User: The target is a bacterial thymidylate synthase, paired with a 63-residue minibinder. What is the site like?

Target sequence: MEPLKTYFTSERQKWRQWLSENFDKENEIWFVFPKKASGEKGLSYNDAVEEALCFGWIDSTVKNLDSLHKIQRFSPRRKGSAYSRANVERLIWLESQGLIHPKVRDSILVVISAPYEFPADILEAIRREKKAWENYEKFPEAYKRIRIAYIDGARKRPLEFQKRLENFIRKTKENKMIGYGGIDKYYEK

Starting binder: MVDEFEFLLEQFQKSKTEESYIRLASFISKHSKETIKKLKDEVGYPGEHIDEFLDDMIDIVFN

Predicted structure:
Amino acid sequence: MEPLKTYFTSERQKWRQWLSENFDKENEIWFVFPKKASGEKGLSYNDAVEEALCFGWIDSTVKNLDSLHKIQRFSPRRKGSAYSRANVERLIWLESQGLIHPKVRDSILVVISAPYEFPADILEAIRREKKAWENYEKFPEAYKRIRIAYIDGARKRPLEFQKRLENFIRKTKENKMIGYGGIDKYYEK
Amino acid sequence: MVDEFEFLLEQFQKSKTEESYIRLASFISKHSKETIKKLKDEVGYPGEHIDEFLDDMIDIVFN
């Protein structure tokens, strides 16, 4: 008789308010994301994650609440847990906006100040394609970090790694950037 | 059809093995690009990691 604690809002400010009041008291909340078929407006995933990161929280498990709604668990990050590259880029932007809660800001400043080390084998593969390298060099640095980290994330799955790299090189030869789900908002910095 | 797609996607997310990747890619390759995009919307994952992954797979499979 104790269902999962859920929270729904389409307003970013209400989600931030909930986090500000609860981030150091609660151990989880299941945020409601309506599916397209519901016709409901919900908060975007990117906006929800941005606010959670401001309070040292992170998203994880996704479940179906019903046929029209997904729920996703948000909870405090474990001390010392690593950030994905996408979340580091989100944090860089959030810091520039002054949005990070003071309680977590000092640890976040350490994370966002660390340089990204591009894997040499990935860069060499791009360099073998002259047109790809010429276009790659002109892309924004944040874009390069995000996409190279995405390729590197599949390193333990050799077929997937190869396919991610090949697709990236093909798009780059065409002078096209890959964008998704609001992450492209960070490409210019 | 949507249930199988979601099951295969969940199996990949949980195991992160090359076998589960291949099974998902095989399923995607058996359908039109338009059908897979509709299934993606019907499953309705909120996370951009899953959207990026699926968009990448669509590009890979249908090129």

Reply: The site is rich in positive charge. The target's helices present Arg90, Arg147, Lys163, Arg170 and Lys171, along with Tyr45, Tyr150 and Leu159. Its strands supply Phe33, Val62 and Lys70, and its loops Arg157 and Tyr180. All structures and outcomes here are computed, not measured.

User: Each step alters the parent, the best design so far. What does the swap I60W do?

Reply: It is far inferior by the score. The binder's Ile60, in helix 4, rests against target Lys163 and Asn167. With tryptophan, no reliable complex is predicted, perhaps because the ring is too bulky.

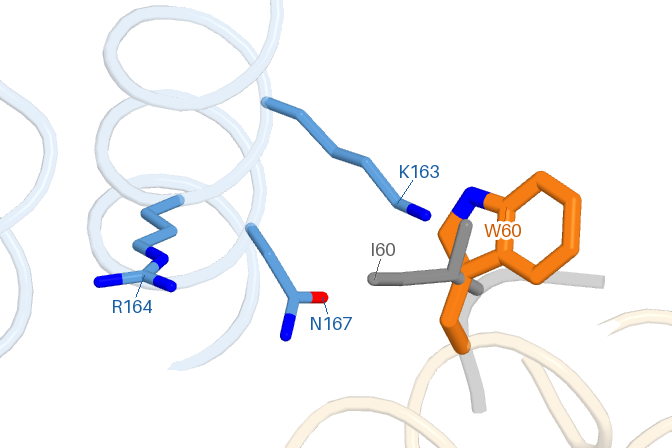
I60W beside target Lys163, Arg164 and Asn167, with the old side chain gray, the new one orange and target residues blue. Throughout, dashed lines are the polar contacts of just the one model drawn; the text follows the consensus of the predictions, so the two can differ.

User: And G47K with E52S?

Reply: The pair scores as far inferior. The binder's loop residue Gly47 grazes target Tyr45, while its Glu52, in helix 4, forms a salt bridge with target Arg147, lies against Tyr150 and Tyr180, and hydrogen-bonds to the latter. The variant has no dependable placement, and either swap could be responsible.

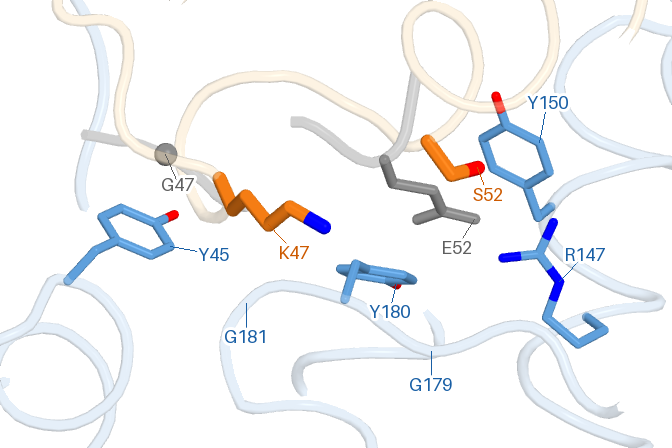
G47K and E52S laid onto the parent's pose, near target Tyr45, Arg147, Tyr150 and Tyr180.

User: What about D56E?

Reply: It is about level by the score, so the parent stays. Like aspartate, the longer glutamate in helix 4 pairs with target Arg147, hydrogen-bonds to Asn167 and touches Tyr150. It adds a hydrogen bond to Tyr150 and binder His49 reaches target Tyr45, but binder Glu52 leaves Tyr150. These changes may cancel.

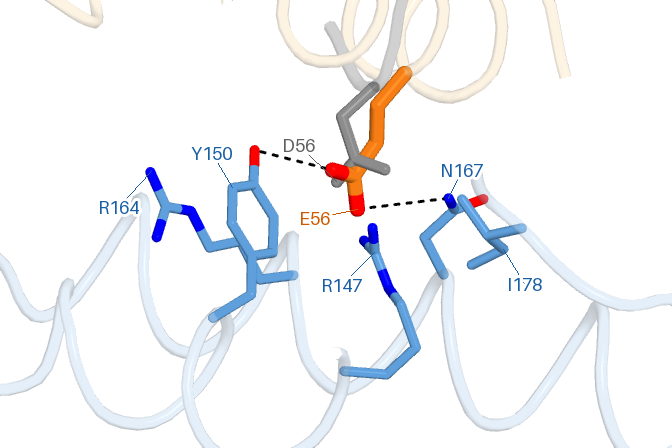
D56E among target Arg147, Tyr150 and Asn167.

User: How do E18Y and Y21F fare together?

Reply: By the score, they are far inferior. In the parent's helix 2, Glu18 touches target Leu159 and hydrogen-bonds to its backbone, and Tyr21 sits against Leu159 and Glu160. The swaps remove a carboxylate and a hydroxyl, and the predicted binding mode becomes uncertain.

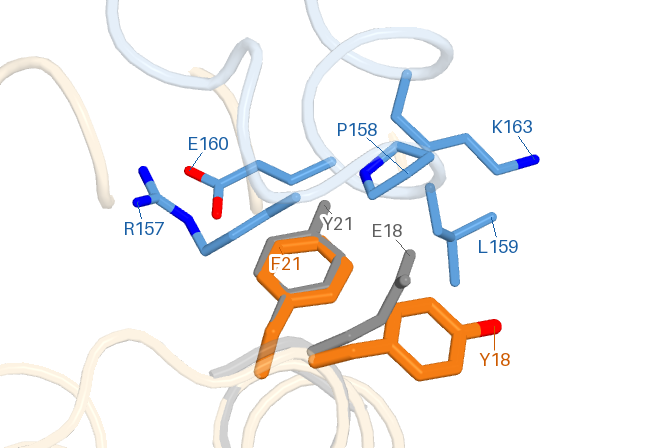
E18Y and Y21F laid onto the parent's pose, by target Leu159 and Glu160.

User: And E18I alone?

Reply: It too is far inferior, with no trustworthy pose. Isoleucine's side chain cannot hydrogen-bond to the backbone of target Leu159, so this spot may favor a polar group over a greasy one.

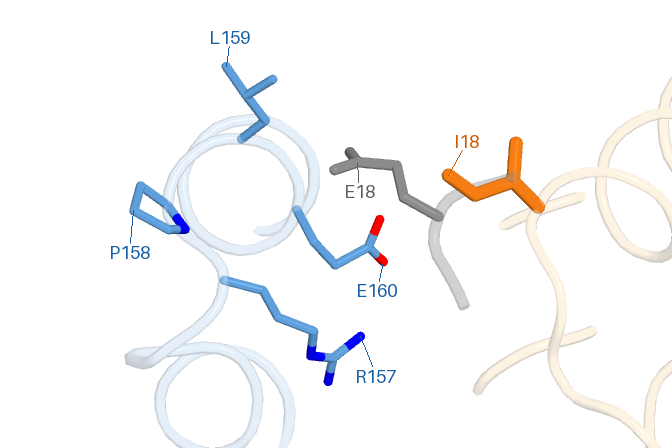
E18I near target Arg157, Leu159 and Glu160.

User: What comes of Y45S with I60Q?

Reply: The score marks this as far inferior. The binder's loop residue Tyr45 covers target Val62 and Lys70, and its Ile60 meets Lys163 and Asn167. Both swaps sacrifice nonpolar surface, which may be why the prediction finds no convincing arrangement.

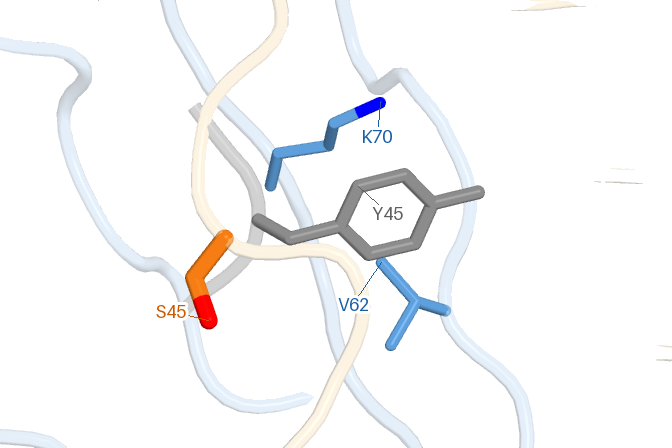
Y45S laid onto the parent's pose, beside target Val62 and Lys70.

User: And E6A with E52K?

Reply: They leave the design far inferior, again without a reliable pose. Alanine in helix 1 cannot keep Glu6's hydrogen bond to target Asn64 or its salt bridge with Lys70. Lysine at binder position 52 would face the like-charged target Arg147. Either could hurt.

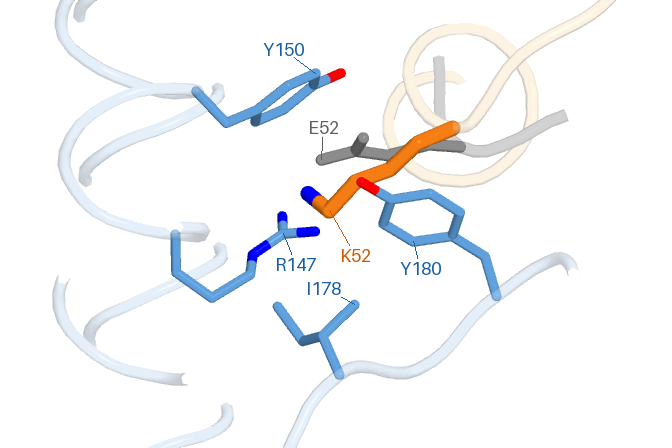
E52K laid onto the parent's pose, near target Arg147, Tyr150 and Tyr180.

User: What does Y45K do?

Reply: This step is far inferior by the score. Lysine gives up the ring's contacts with target Val62 and Lys70 and only brushes the target's own Tyr45. A broad, uncharged side chain seems to suit this patch better.

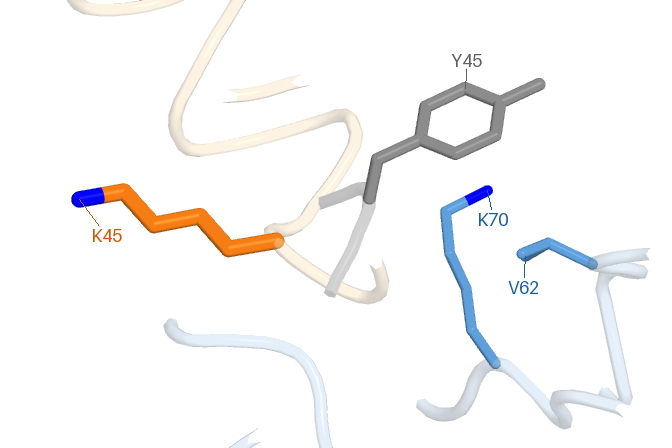
Y45K with target Val62 and Lys70.

User: How about E52F?

Reply: It is superior by the score and becomes the parent. Phenylalanine forfeits the salt bridge with target Arg147 and the hydrogen bond to Tyr180, but still lies against Tyr150 and Tyr180. Aromatic packing plausibly outweighs those polar links. Elsewhere, binder Tyr21 gains target Lys163, Glu18 loses its backbone hydrogen bond, and target Arg157 loses touch with binder Phe12 while coming close to the like-charged binder Lys16.

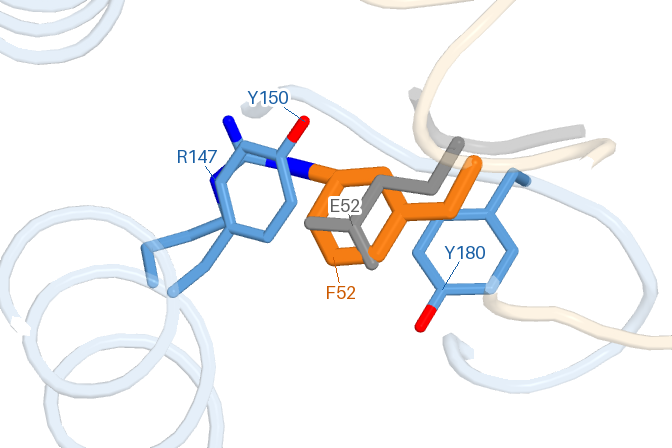
E52F beside target Arg147, Tyr150 and Tyr180.

User: What about P46T with D56E?

Reply: Against the new parent, the pair is far inferior. The binder's loop residue Pro46, which in the starting design nestles among target Phe33, Tyr45, Val62 and Lys70, becomes a threonine that merely skims the last two. Glu56 hydrogen-bonds to target Tyr150 and Asn167 but lacks the Arg147 salt bridge. D56E was neutral earlier, which points toward P46T, though the parent has since changed.

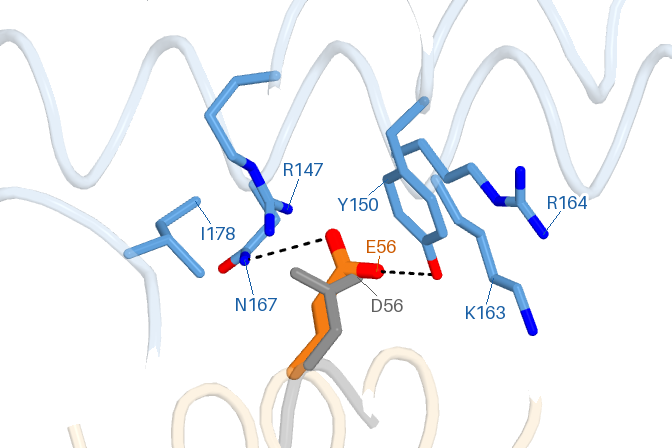
D56E near target Arg147, Tyr150 and Asn167.

User: And D51F?

Reply: The result is far inferior by the score. Asp51, in helix 4, has no lasting target contact, whereas phenylalanine reaches target Tyr180. Meanwhile binder Tyr45 trades target Lys70 for target Tyr45, and binder Pro46 loses Phe33. The added ring may unsettle that loop.

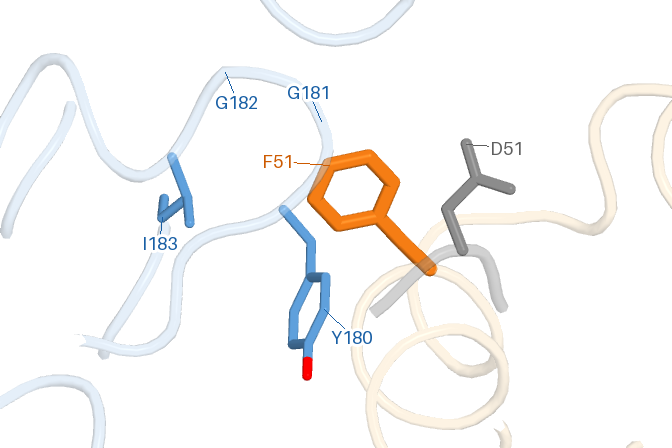
D51F beside target Tyr180 and Ile183.

User: What happens with F12R and F52D?

Reply: They score as far inferior, and no credible complex emerges. Phe12, in helix 1, had rested on target Glu160, and Phe52 on Tyr150 and Tyr180. Both rings give way to charges, so lost packing is a likely cause, though the two swaps cannot be separated.

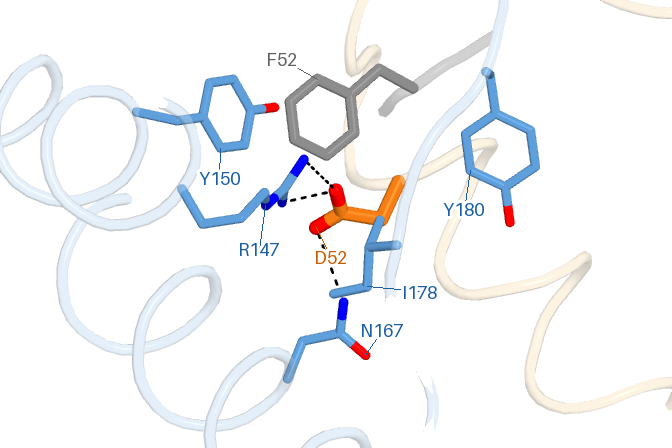
F52D near target Arg147, Tyr150 and Tyr180.

User: And E18D with F53V?

Reply: This pair is superior by the score, and both swaps carry forward. Where Glu18 only touched target Leu159, the shorter Asp18 also meets Arg157 and hydrogen-bonds to the backbone of Leu159 and Glu160, despite Glu160's like charge. Val53, in helix 4, has only glancing contacts, as phenylalanine did. Binder Asp56 gains a hydrogen bond to target Tyr150, while binder Tyr21 and Tyr45 lose Leu159 and Lys70, respectively. The backbone bonds are a plausible explanation, but neither swap is tested alone.

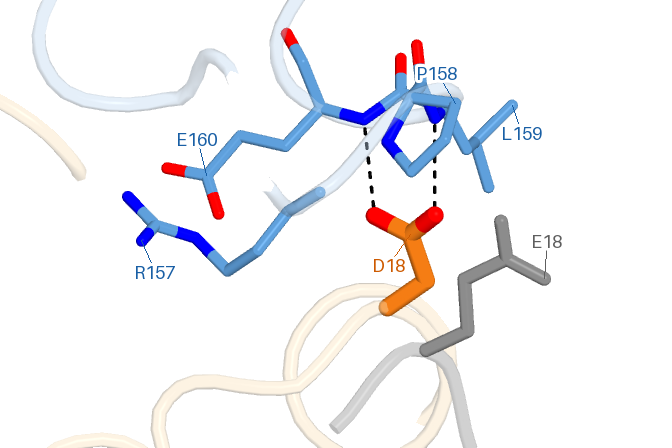
E18D beside target Arg157, Leu159 and Glu160.

User: What does G47V do?

Reply: It is inferior by the score. Valine presses on target Val62, which glycine only grazed, but binder Tyr45 loses its contact there. The loop may need glycine's small size or flexibility.

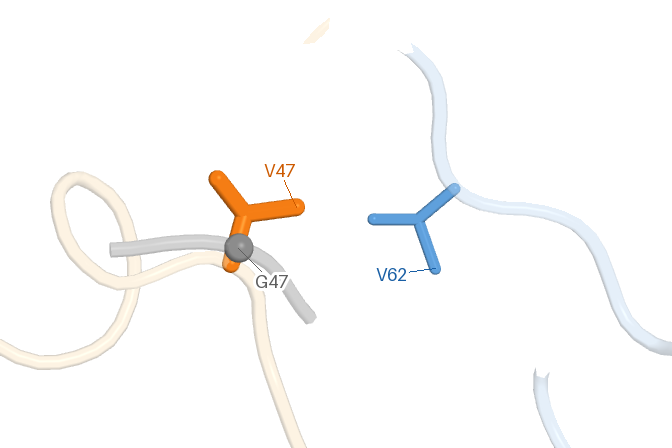
G47V next to target Val62.

User: How do E48K and V53L fare?

Reply: By the score, the pair is far inferior. Lys48, in helix 4, still touches target Tyr45 but loses glutamate's salt bridge with Arg90. Leu53 settles against target Tyr150, while binder Asp56 loses its hydrogen bond to that residue. The charge reversal is a reasonable suspect, although leucine may contribute.

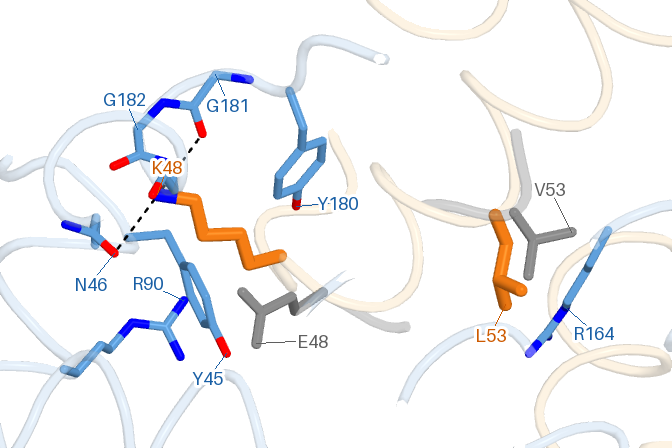
E48K and V53L with target Tyr45, Arg90 and Arg164.

User: And E42P?

Reply: That step is far inferior. Glu42, in helix 3, scarcely reaches target Lys35. Proline contacts Lys36 instead, and binder Asp56 loses its hydrogen bond to target Tyr150. These small shifts hardly explain the drop; proline may distort the helix.

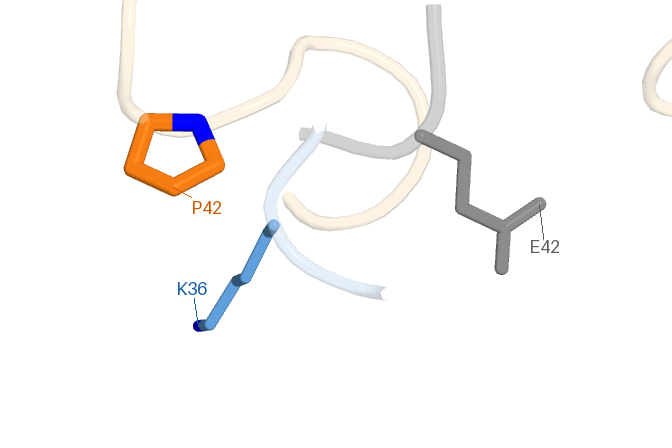
E42P near target Lys36, with the parent laid onto the new pose.

User: Which design is best overall?

Reply: The one carrying E18D, E52F and F53V. It is far superior to the start by the score, and its interface is predicted with confidence.

Final binder: MVDEFEFLLEQFQKSKTDESYIRLASFISKHSKETIKKLKDEVGYPGEHIDFVLDDMIDIVFN

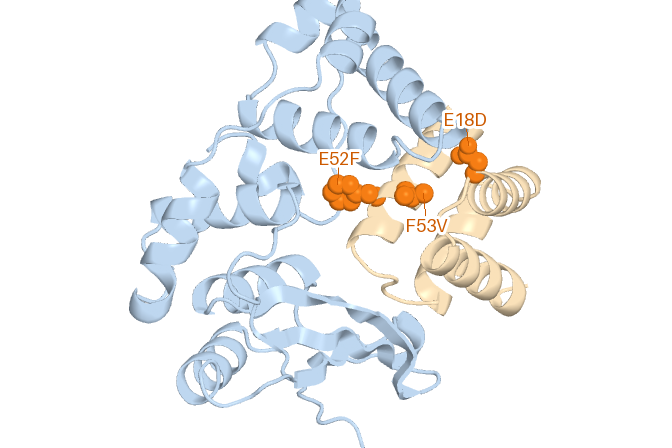
The final complex, with the target pale blue, the binder pale orange and side chains that differ from the start as orange spheres.

User: So what does this target want from a binder?

Reply: The predictions favor acidic side chains facing its positive charges: binder Glu6 with target Lys70, Asp41 with Lys36, Glu48 with Arg90, Asp56 with Arg147, and Asp59 with Arg170 and Lys171. Not all of these pairs are tested individually. They also favor a carboxylate at binder position 18, by the backbone of target Leu159 and Glu160, with aspartate and Val53 together the best combination tried.

Among these polar anchors, they favor rings and compact nonpolar groups. Binder Phe52 ends up against target Tyr150 and Ile183, binder Tyr45 against target Phe33, Tyr45 and Val62, and binder Ile60 against target Lys163 and Asn167. Binder Phe12, Tyr21 and Ile22 cover the region around target Leu159 and Glu160.

The predictions argue against extra bulk at binder positions 47, 51 and 60, isoleucine at 18, lysine at 45 and proline at 42. Less certainly, since the evidence comes from paired swaps, they discourage replacing Pro46 or putting lysine at 48 or 52.